A leucine just past the end of a beta strand marked the middle of this site on an FAD-dependent oxidoreductase from Bordetella pertussis. The starting design, a 73-residue minibinder, approached it from two sides, laying its third helix against the target's helices and threading its C-terminal strand between two target strands.

Target sequence: MTTGAAPRPLPAAFAGRSNVFELRNLADVQRLQPAFLAGRRLLVLGGGYIGLETAAVAAQAGLSVQVVERASRVLERVACPATAAAIRALHQRHGVLIHEGRTVAGTEGDEALTVNCQ

Starting binder: SFIEDFIKDLEEVMKSKNKKEFAKKVLEKGQKEYKKNKFKNESDQILYKILITLLKAIVSGDDDGSAYLIFMN

Predicted structure:
């Protein structure tokens, strides 16, 4: 896997949890199928191509979806700012909440706690 | 089943030294088979869409890393 961005370590609060899936891990993808139930809430860590397309699939399946991206904008490495803004707007029109410049620091109950990247 | 065969093909892509070229062939094959075999249920269709997304990222070489999915209550 080739990335030009900072590593995406899984926050320690999510380690070992059965509700966490890494999209590049095919065993996780196989277990993902029954998790896509309408009405569930999905948090996507990563606003790259894979993250955004998966968020769209989940939203179409009726999940409430949020995306958290460390970079100042989604698709930072693969799209110019105007294109990234257009894609961001498209996802937002379909109800996907997008948080740029943020990372996940932990959880509180069943909620993820996000913080600004510095 | 079609989904299981597709997953096996993707596993072979991930092992390959020529990932992009192999991924192109698997993607084309999967899309062709999709046209022949309407999925029985929504779960298979969702999984197919995710697998196609992963394949497209490999083919383009423009993916910017992995993503995690966390299902909250």
């Amino acid at each position: 896997m080739t990335t030009g961005a900072a590593p995406r370590p899984l926050p320690a609060a999510f380690a070992g949890r059965s509700n966490v899936f890494e999209l590049r891990n095919l065993a996780d993808v196989q277990r993902l199928q029954p998790a896509f139930l309408a009405g569930r809430r999905l948090l996507v860590l990563g606003g790259g191509y894979i993250g955004l397309e998966t968020a769209a699939v989940a939203a179409q399946a009726g999940l409430s979806v949020q995306v958290v991206e460390r970079a100042s904008r989604v698709l930072e490495r693969v799209a110019c700012p105007a294109t990234a803004a257009a894609i961001r707007a498209l996802h937002q029109r379909h109800g996907v909440l997008i948080h740029e410049g943020r990372t996940v620091a932990g959880t509180e109950g069943d909620e993820a706690l996000t913080v600004n990247c510095q | 089943s079609f989904i299981e065969d597709f997953i096996k093909d993707l596993e072979e892509v991930m092992k390959s030294k020529n990932k992009k070229e192999f991924a192109k062939k698997v993607l084309e094959k999967g899309q062709k088979e999709y046209k022949k075999n309407k999925f029985k249920n929504e779960s298979d269709q969702i999984l197919y869409k995710i697998l196609i997304t992963l394949l497209k990222a490999i083919v383009s070489g423009d993916d910017d890393g992995s993503a995690y999915l966390i299902f909250m209550n």

That leucine was the target's Leu23. All structures here were computed, and each verdict rested on a prediction of the interface, with no affinity measured. Each round mutated the parent, meaning the best design up to that point.

Round 1 changed isoleucine 7 to alanine in the binder's first helix, and the design was predicted to bind worse. Ile7 had rested against target Gln30, whereas alanine touched target Leu26. A lone methyl group probably covered this edge of the site less well.

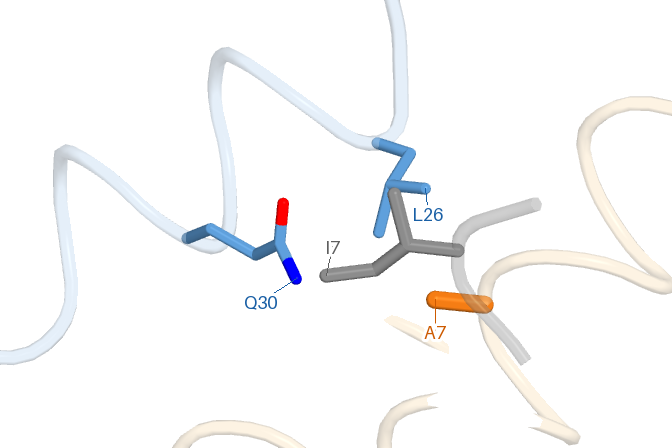
Isoleucine 7 to alanine near target Leu26 and Gln30, with the old side chain gray, the new one orange and the target blue. Throughout, dashed lines are the polar contacts of just the one model drawn; a bond that most other predictions lack is treated as absent in the text.

Round 2 combined leucine 69 to valine with methionine 72 to tyrosine, and predicted affinity decreased sharply. In the binder's strand, Leu69 had filled a pocket formed by target Leu23, Leu32, Leu42, Val44 and Thr54, while Met72 lay against target Arg41 and Ala112. The variant could not be placed reliably, so neither an underfilled pocket nor a bulky ring could be singled out as the cause.

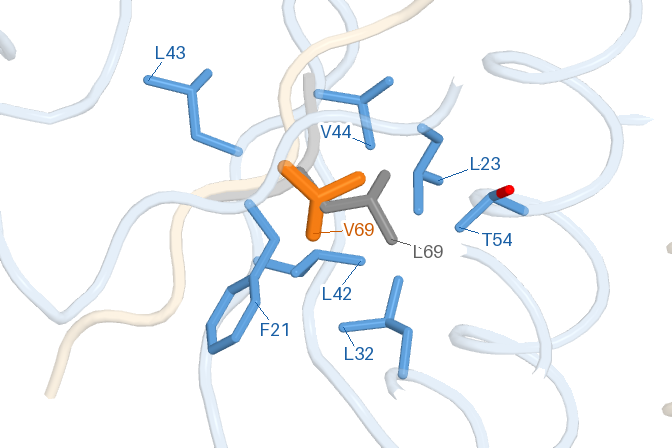
Leucine 69 to valine among target Leu23, Leu32, Leu42, Val44 and Thr54.

Serine 43 to asparagine, in round 3, left predicted affinity about the same. Both small polar side chains sat in the binder's third helix against target Gln33, and the parent was kept.

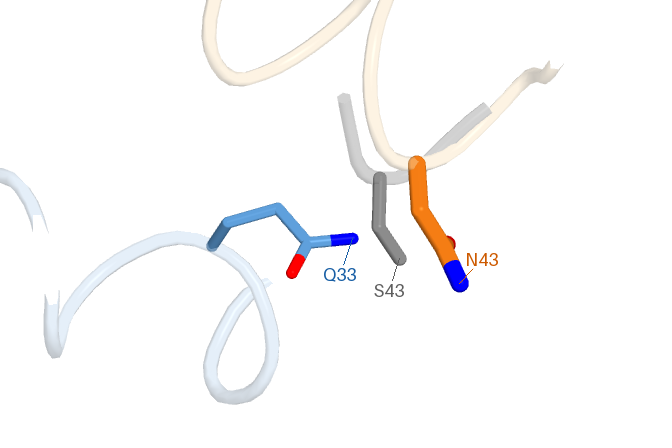
Serine 43 to asparagine beside target Gln33.

Round 4 paired leucine 51 to phenylalanine with glycine 65 to methionine and came out behind in the prediction. The ring in the third helix met target Leu26 instead of Val29, and the methionine in the following loop only grazed the target. Binder Asp63 also lost its salt bridge to target Arg24. Either mutation could have disturbed the fit.

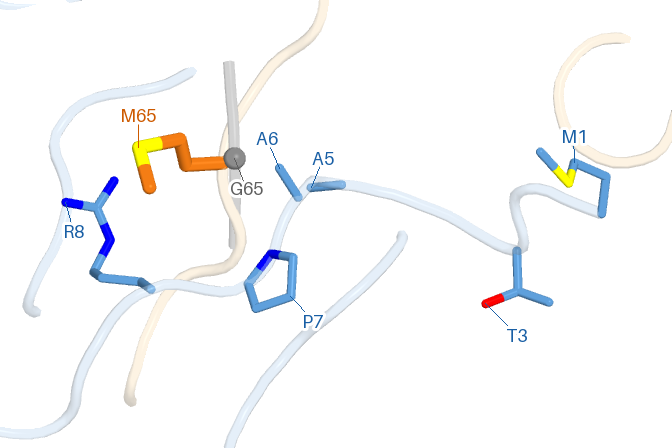
Glycine 65 to methionine near target Ala5, Pro7 and Arg8.

In round 5, isoleucine 70 to valine made little difference to predicted binding and was not kept. Valine gave up side-chain contact with target Leu43 but retained the backbone hydrogen bond to it, along with packing against target Phe14, Val20 and Leu45. Both residues are beta-branched and suit a strand, which may explain the tolerance.

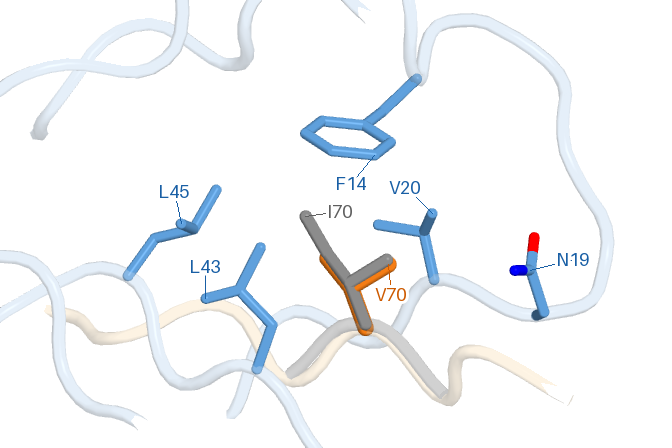
Isoleucine 70 to valine near target Phe14, Val20, Leu43 and Leu45.

Round 6 brought threonine 53 to isoleucine together with leucine 69 to isoleucine, and the pair was predicted to bind better. In the third helix, Thr53 had packed only against target Glu53, while isoleucine also reached target Leu23 and Thr54. Ile69 kept its backbone bond to target Phe21 and stayed in its pocket, though it no longer met Leu23 or Val44. Extra hydrophobic burial at binder position 53 was a plausible reason, but neither mutation was tested alone. Both passed into the new parent.

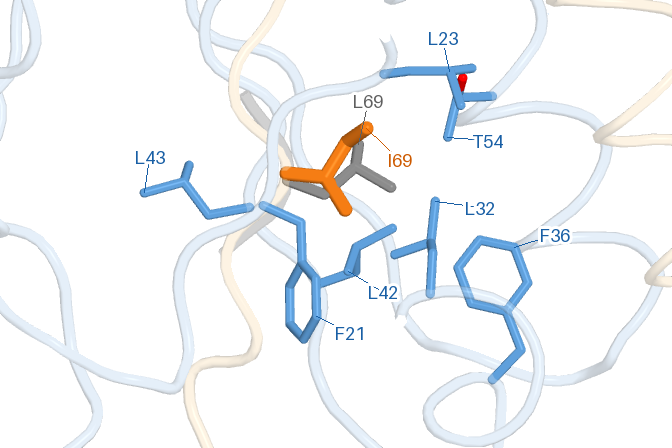
Leucine 69 to isoleucine among target Phe21, Leu32, Leu42 and Thr54.

With serine 66 to isoleucine and isoleucine 70 to tyrosine, round 7 finished level with the parent in the prediction. Ile66 traded a backbone hydrogen bond to target Arg8 for packing against Arg24. Tyr70 stayed against target Phe14 and Val20 and added hydrogen bonds to Arg17, Asn19 and the Asp110 backbone, but stopped packing on Leu43 and Leu45. The gains and losses may have cancelled, and neither mutation was kept.

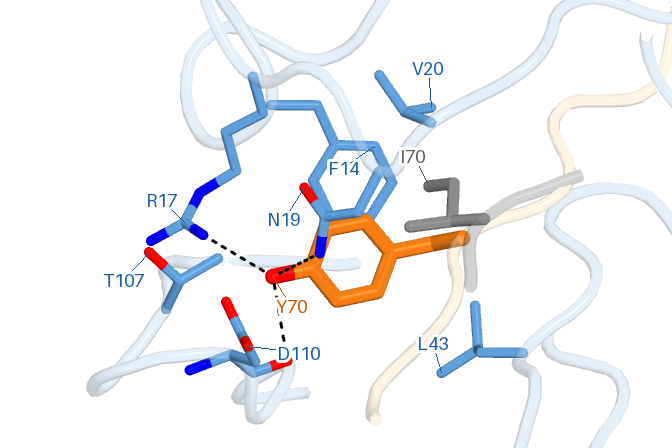
Isoleucine 70 to tyrosine near target Phe14, Arg17, Asn19 and Asp110.

Predicted affinity decreased in round 8, with methionine 72 to aspartate. The methionine, just beyond the binder's strand, had spread across target Phe14, Arg41, Leu43 and the stretch from Asp110 to Ala112. Aspartate formed a salt bridge with Arg41 but abandoned most of that surface. The charge pair apparently did not repay the lost packing, and the nearby target acids may have added to the cost.

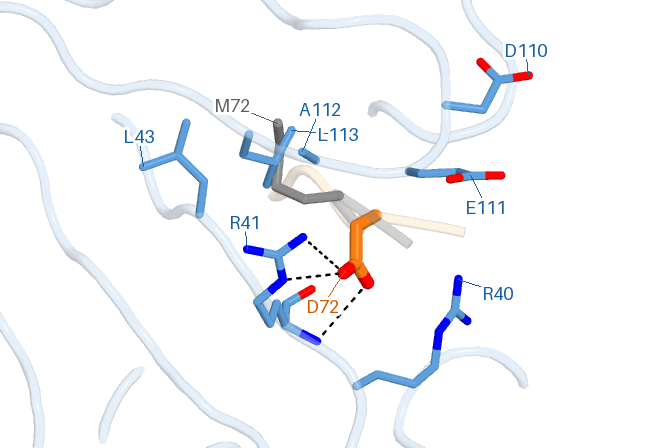
Methionine 72 to aspartate near target Arg41, Leu43, Asp110 and Glu111.

Round 9 tried isoleucine 53 to tyrosine, which was predicted to bind far worse. No dependable pose emerged. Since isoleucine had nestled among target Leu23, Glu53 and Thr54, the ring was probably too large for the space.

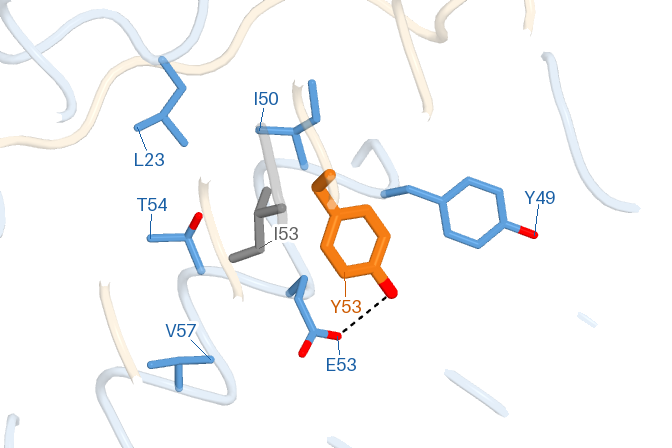
Isoleucine 53 to tyrosine near target Leu23, Glu53 and Thr54.

Leucine 47 to glutamine plus isoleucine 50 to valine came out far behind in the round 10 prediction. Binder Leu47 had leaned on target Gln33, and binder Ile50 had covered target Leu23, Val29, Leu32, Gln33 and Phe36. Both replacements ended up elsewhere, around target Glu53. Making this helical face smaller and more polar seemed to dislodge it from its hydrophobic patch.

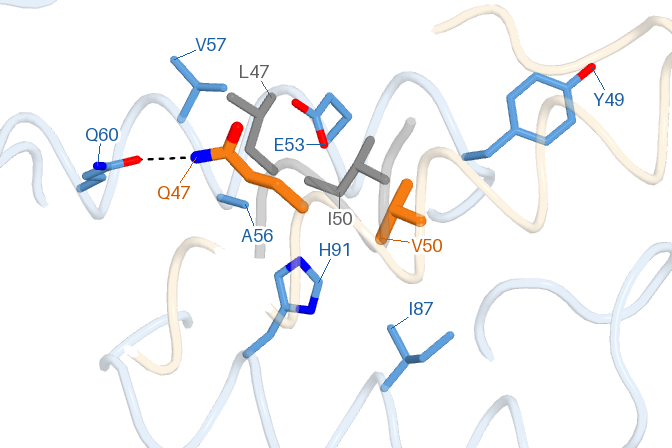
Isoleucine 50 to valine and leucine 47 to glutamine near target Tyr49 and Glu53, with the parent laid onto the variant's pose.

Round 11 changed alanine 67 to lysine, with essentially no effect on predicted affinity. Alanine, at the start of the binder's strand, had only brushed the target, and lysine found room against target Pro7. The parent stayed as it was.

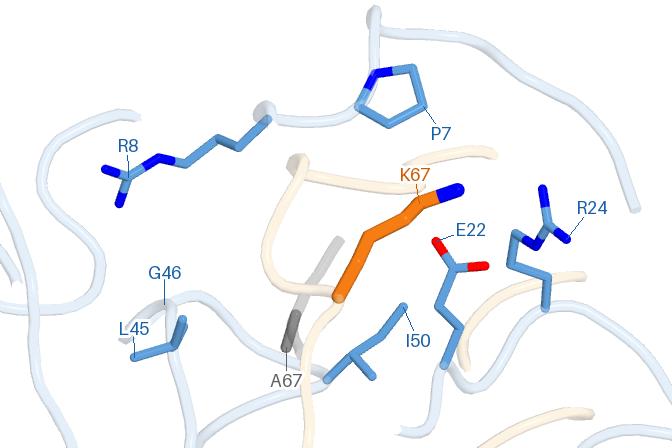
Alanine 67 to lysine near target Pro7, Arg8 and Glu22.

Phenylalanine 71 to tyrosine was predicted to bind worse in round 12. Phe71 had occupied a largely hydrophobic pocket lined by target Phe21, Leu32, Ala35, Phe36, Arg40, Leu42 and Leu63. Tyrosine hydrogen-bonded to Arg40 but lost the leucines and Phe36, suggesting that its hydroxyl kept the ring from settling as deeply.

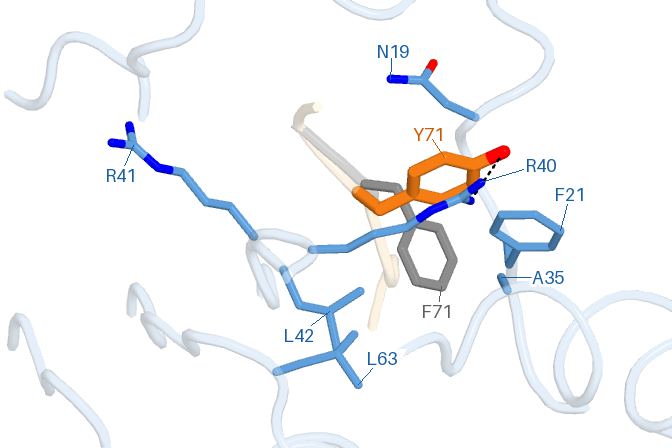
Phenylalanine 71 to tyrosine near target Phe21, Ala35, Arg40 and Leu42.

In round 13, leucine 47 to threonine and isoleucine 50 to threonine together caused a large decrease in predicted affinity. The pose moved, leaving binder Thr47 without a consistent partner and Thr50 skimming target Glu53, Ile87 and His91. As in round 10, the patch around target Val29 and Phe36 appeared to need larger nonpolar side chains, although the two positions were never separated.

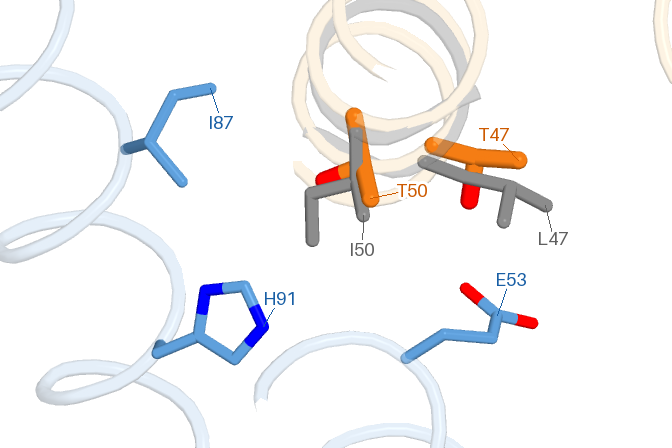
Isoleucine 50 to threonine and leucine 47 to threonine near target Glu53, Ile87 and His91, with the parent laid onto the variant's pose.

Round 14, isoleucine 53 to glutamate, fell far behind in the prediction. The model gave no trustworthy placement. A carboxylate here would have faced the target's own Glu53 and its nonpolar Leu23, so repulsion and the cost of burying a charge were likely explanations.

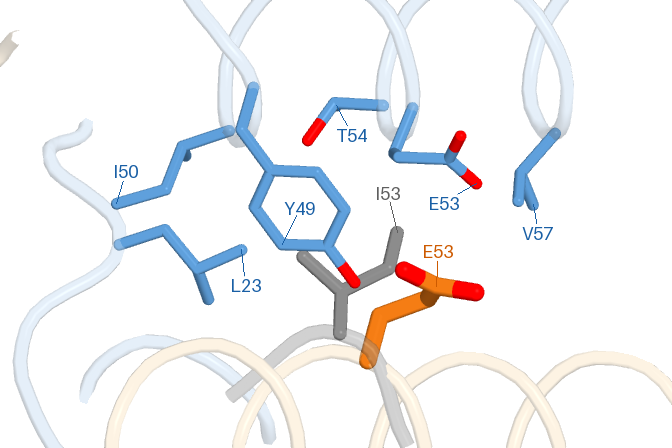
Isoleucine 53 to glutamate near target Leu23, Glu53 and Thr54, with the variant laid onto the parent's pose.

Round 15 joined serine 43 to glycine with serine 66 to leucine, and predicted affinity increased. Gly43 kept the backbone hydrogen bond to target Gln33 while losing serine's side-chain bond. Leu66 lost the backbone bond to target Arg8 and made only glancing contact with target Met1, Leu45 and Ile50. These contacts did not explain the gain. Both mutations were carried forward.

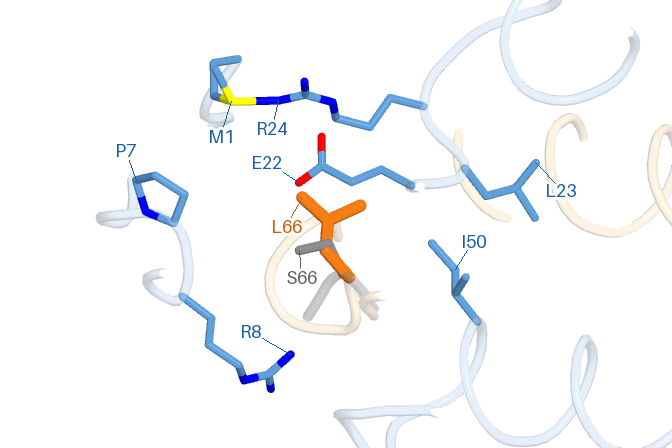
Serine 66 to leucine near target Met1, Arg8 and Ile50.

Leucine 54 to lysine with methionine 72 to isoleucine, in round 16, was predicted to bind much worse. Binder Leu54 had packed against target Arg24, Asn25 and Val29, whereas lysine offered just a hydrogen bond to the Arg24 backbone. Ile72 held on to target Arg41 and Leu43 but no longer reached Asp110 through Ala112. Both mutations gave up packing, and either could have been responsible.

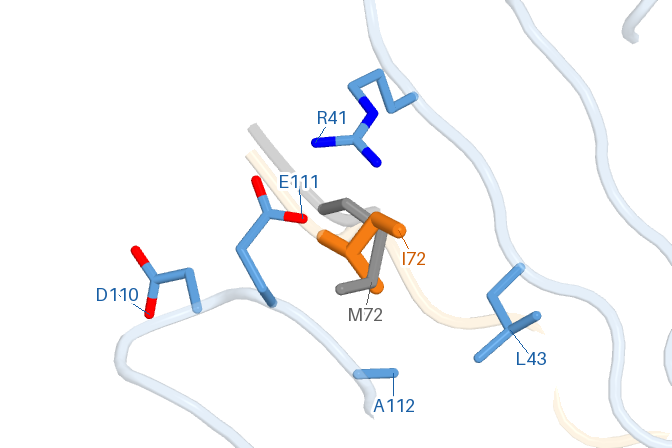
Methionine 72 to isoleucine near target Arg41, Leu43, Asp110 and Ala112.

Round 17 changed phenylalanine 71 to asparagine and came out ahead in the prediction. The pose shifted, and asparagine left the phenylalanine's pocket to hydrogen-bond with target Asn19 and the backbones of Arg41 and Asp110. The binder's strand had slipped by one residue. Its Ile70 now filled the vacated pocket, Tyr68 took over the pocket of Ile69, and Leu66 paired with target Leu23. The gain probably came from this new register, which the tyrosine of round 12 had not adopted. The variant became the parent.

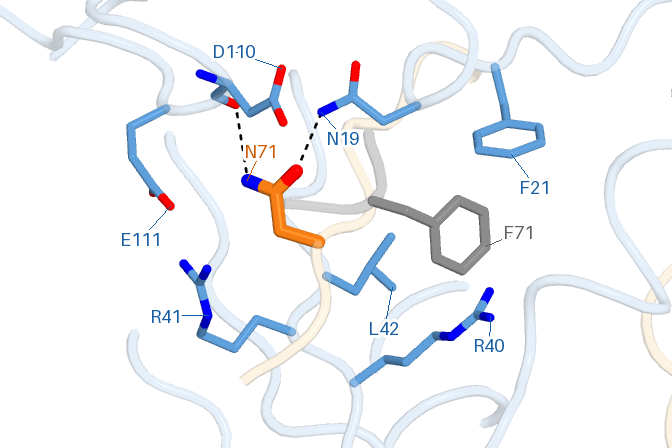
Phenylalanine 71 to asparagine near target Asn19, Phe21, Arg41 and Asp110.

Round 18 revisited alanine 67 to lysine, and predicted affinity decreased steeply. In this parent, Ala67 packed against target Leu45 and paired with its backbone. Lysine held no stable contact, the pose moved, and binder Ile50 and Leu54 both lost target Leu23. The mutation tolerated in round 11 had presumably become disruptive because the slipped strand put it in a tighter, nonpolar place.

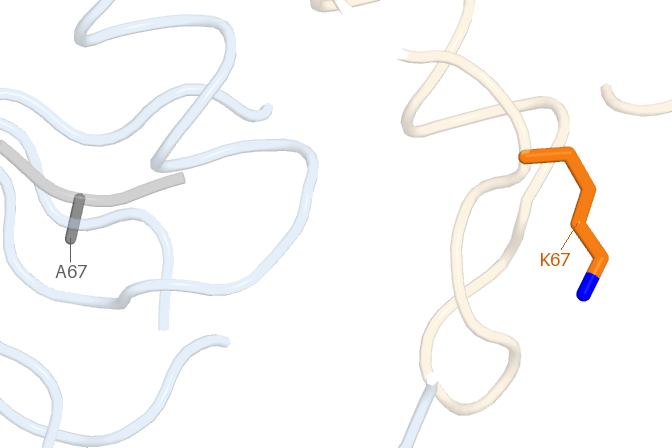
Alanine 67 to lysine, with the parent laid onto the variant's pose.

The best design overall was the one from round 17, predicted to bind far better than the start and with a confidently modelled interface. It carried serine 43 to glycine, threonine 53 to isoleucine, serine 66 to leucine, leucine 69 to isoleucine and phenylalanine 71 to asparagine.

Final binder: SFIEDFIKDLEEVMKSKNKKEFAKKVLEKGQKEYKKNKFKNEGDQILYKILIILLKAIVSGDDDGLAYIINMN

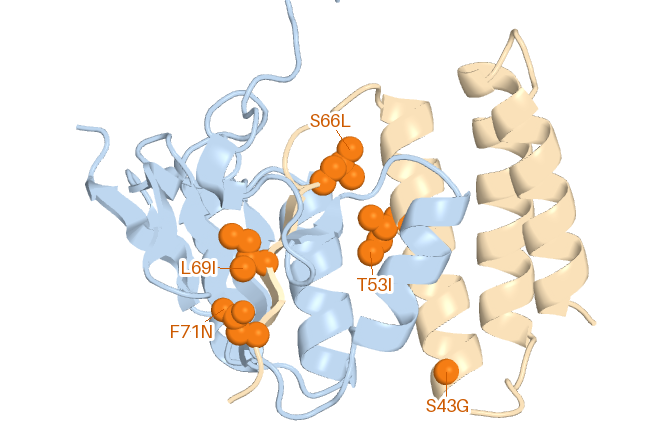
The whole final complex, with the target pale blue, the binder pale orange and the side chains that differ from the start as orange spheres.

For this target, the predictions favored a hydrophobic helical face beside a strand paired through its backbone. On the binder's helix, that meant leucine or isoleucine at 47, 50 and 54 to cover the surface from target Leu23 to Phe36, though these were only mutated in pairs. Position 53 did best with isoleucine, while tyrosine and glutamate there were strongly disfavored. In the final register, the binder's strand placed Ala67 against target Leu45, Tyr68 in the pocket by Leu32 and Thr54, Ile69 against Phe14 and Leu43, and Ile70 by Phe21 and Phe36, with polar Asn71 bonding at the end. The predictions argued against shrinking or polarizing the helical face, trading broad packing for a salt bridge or hydrogen bond, and assuming that a strand position stayed tolerant once the register had moved.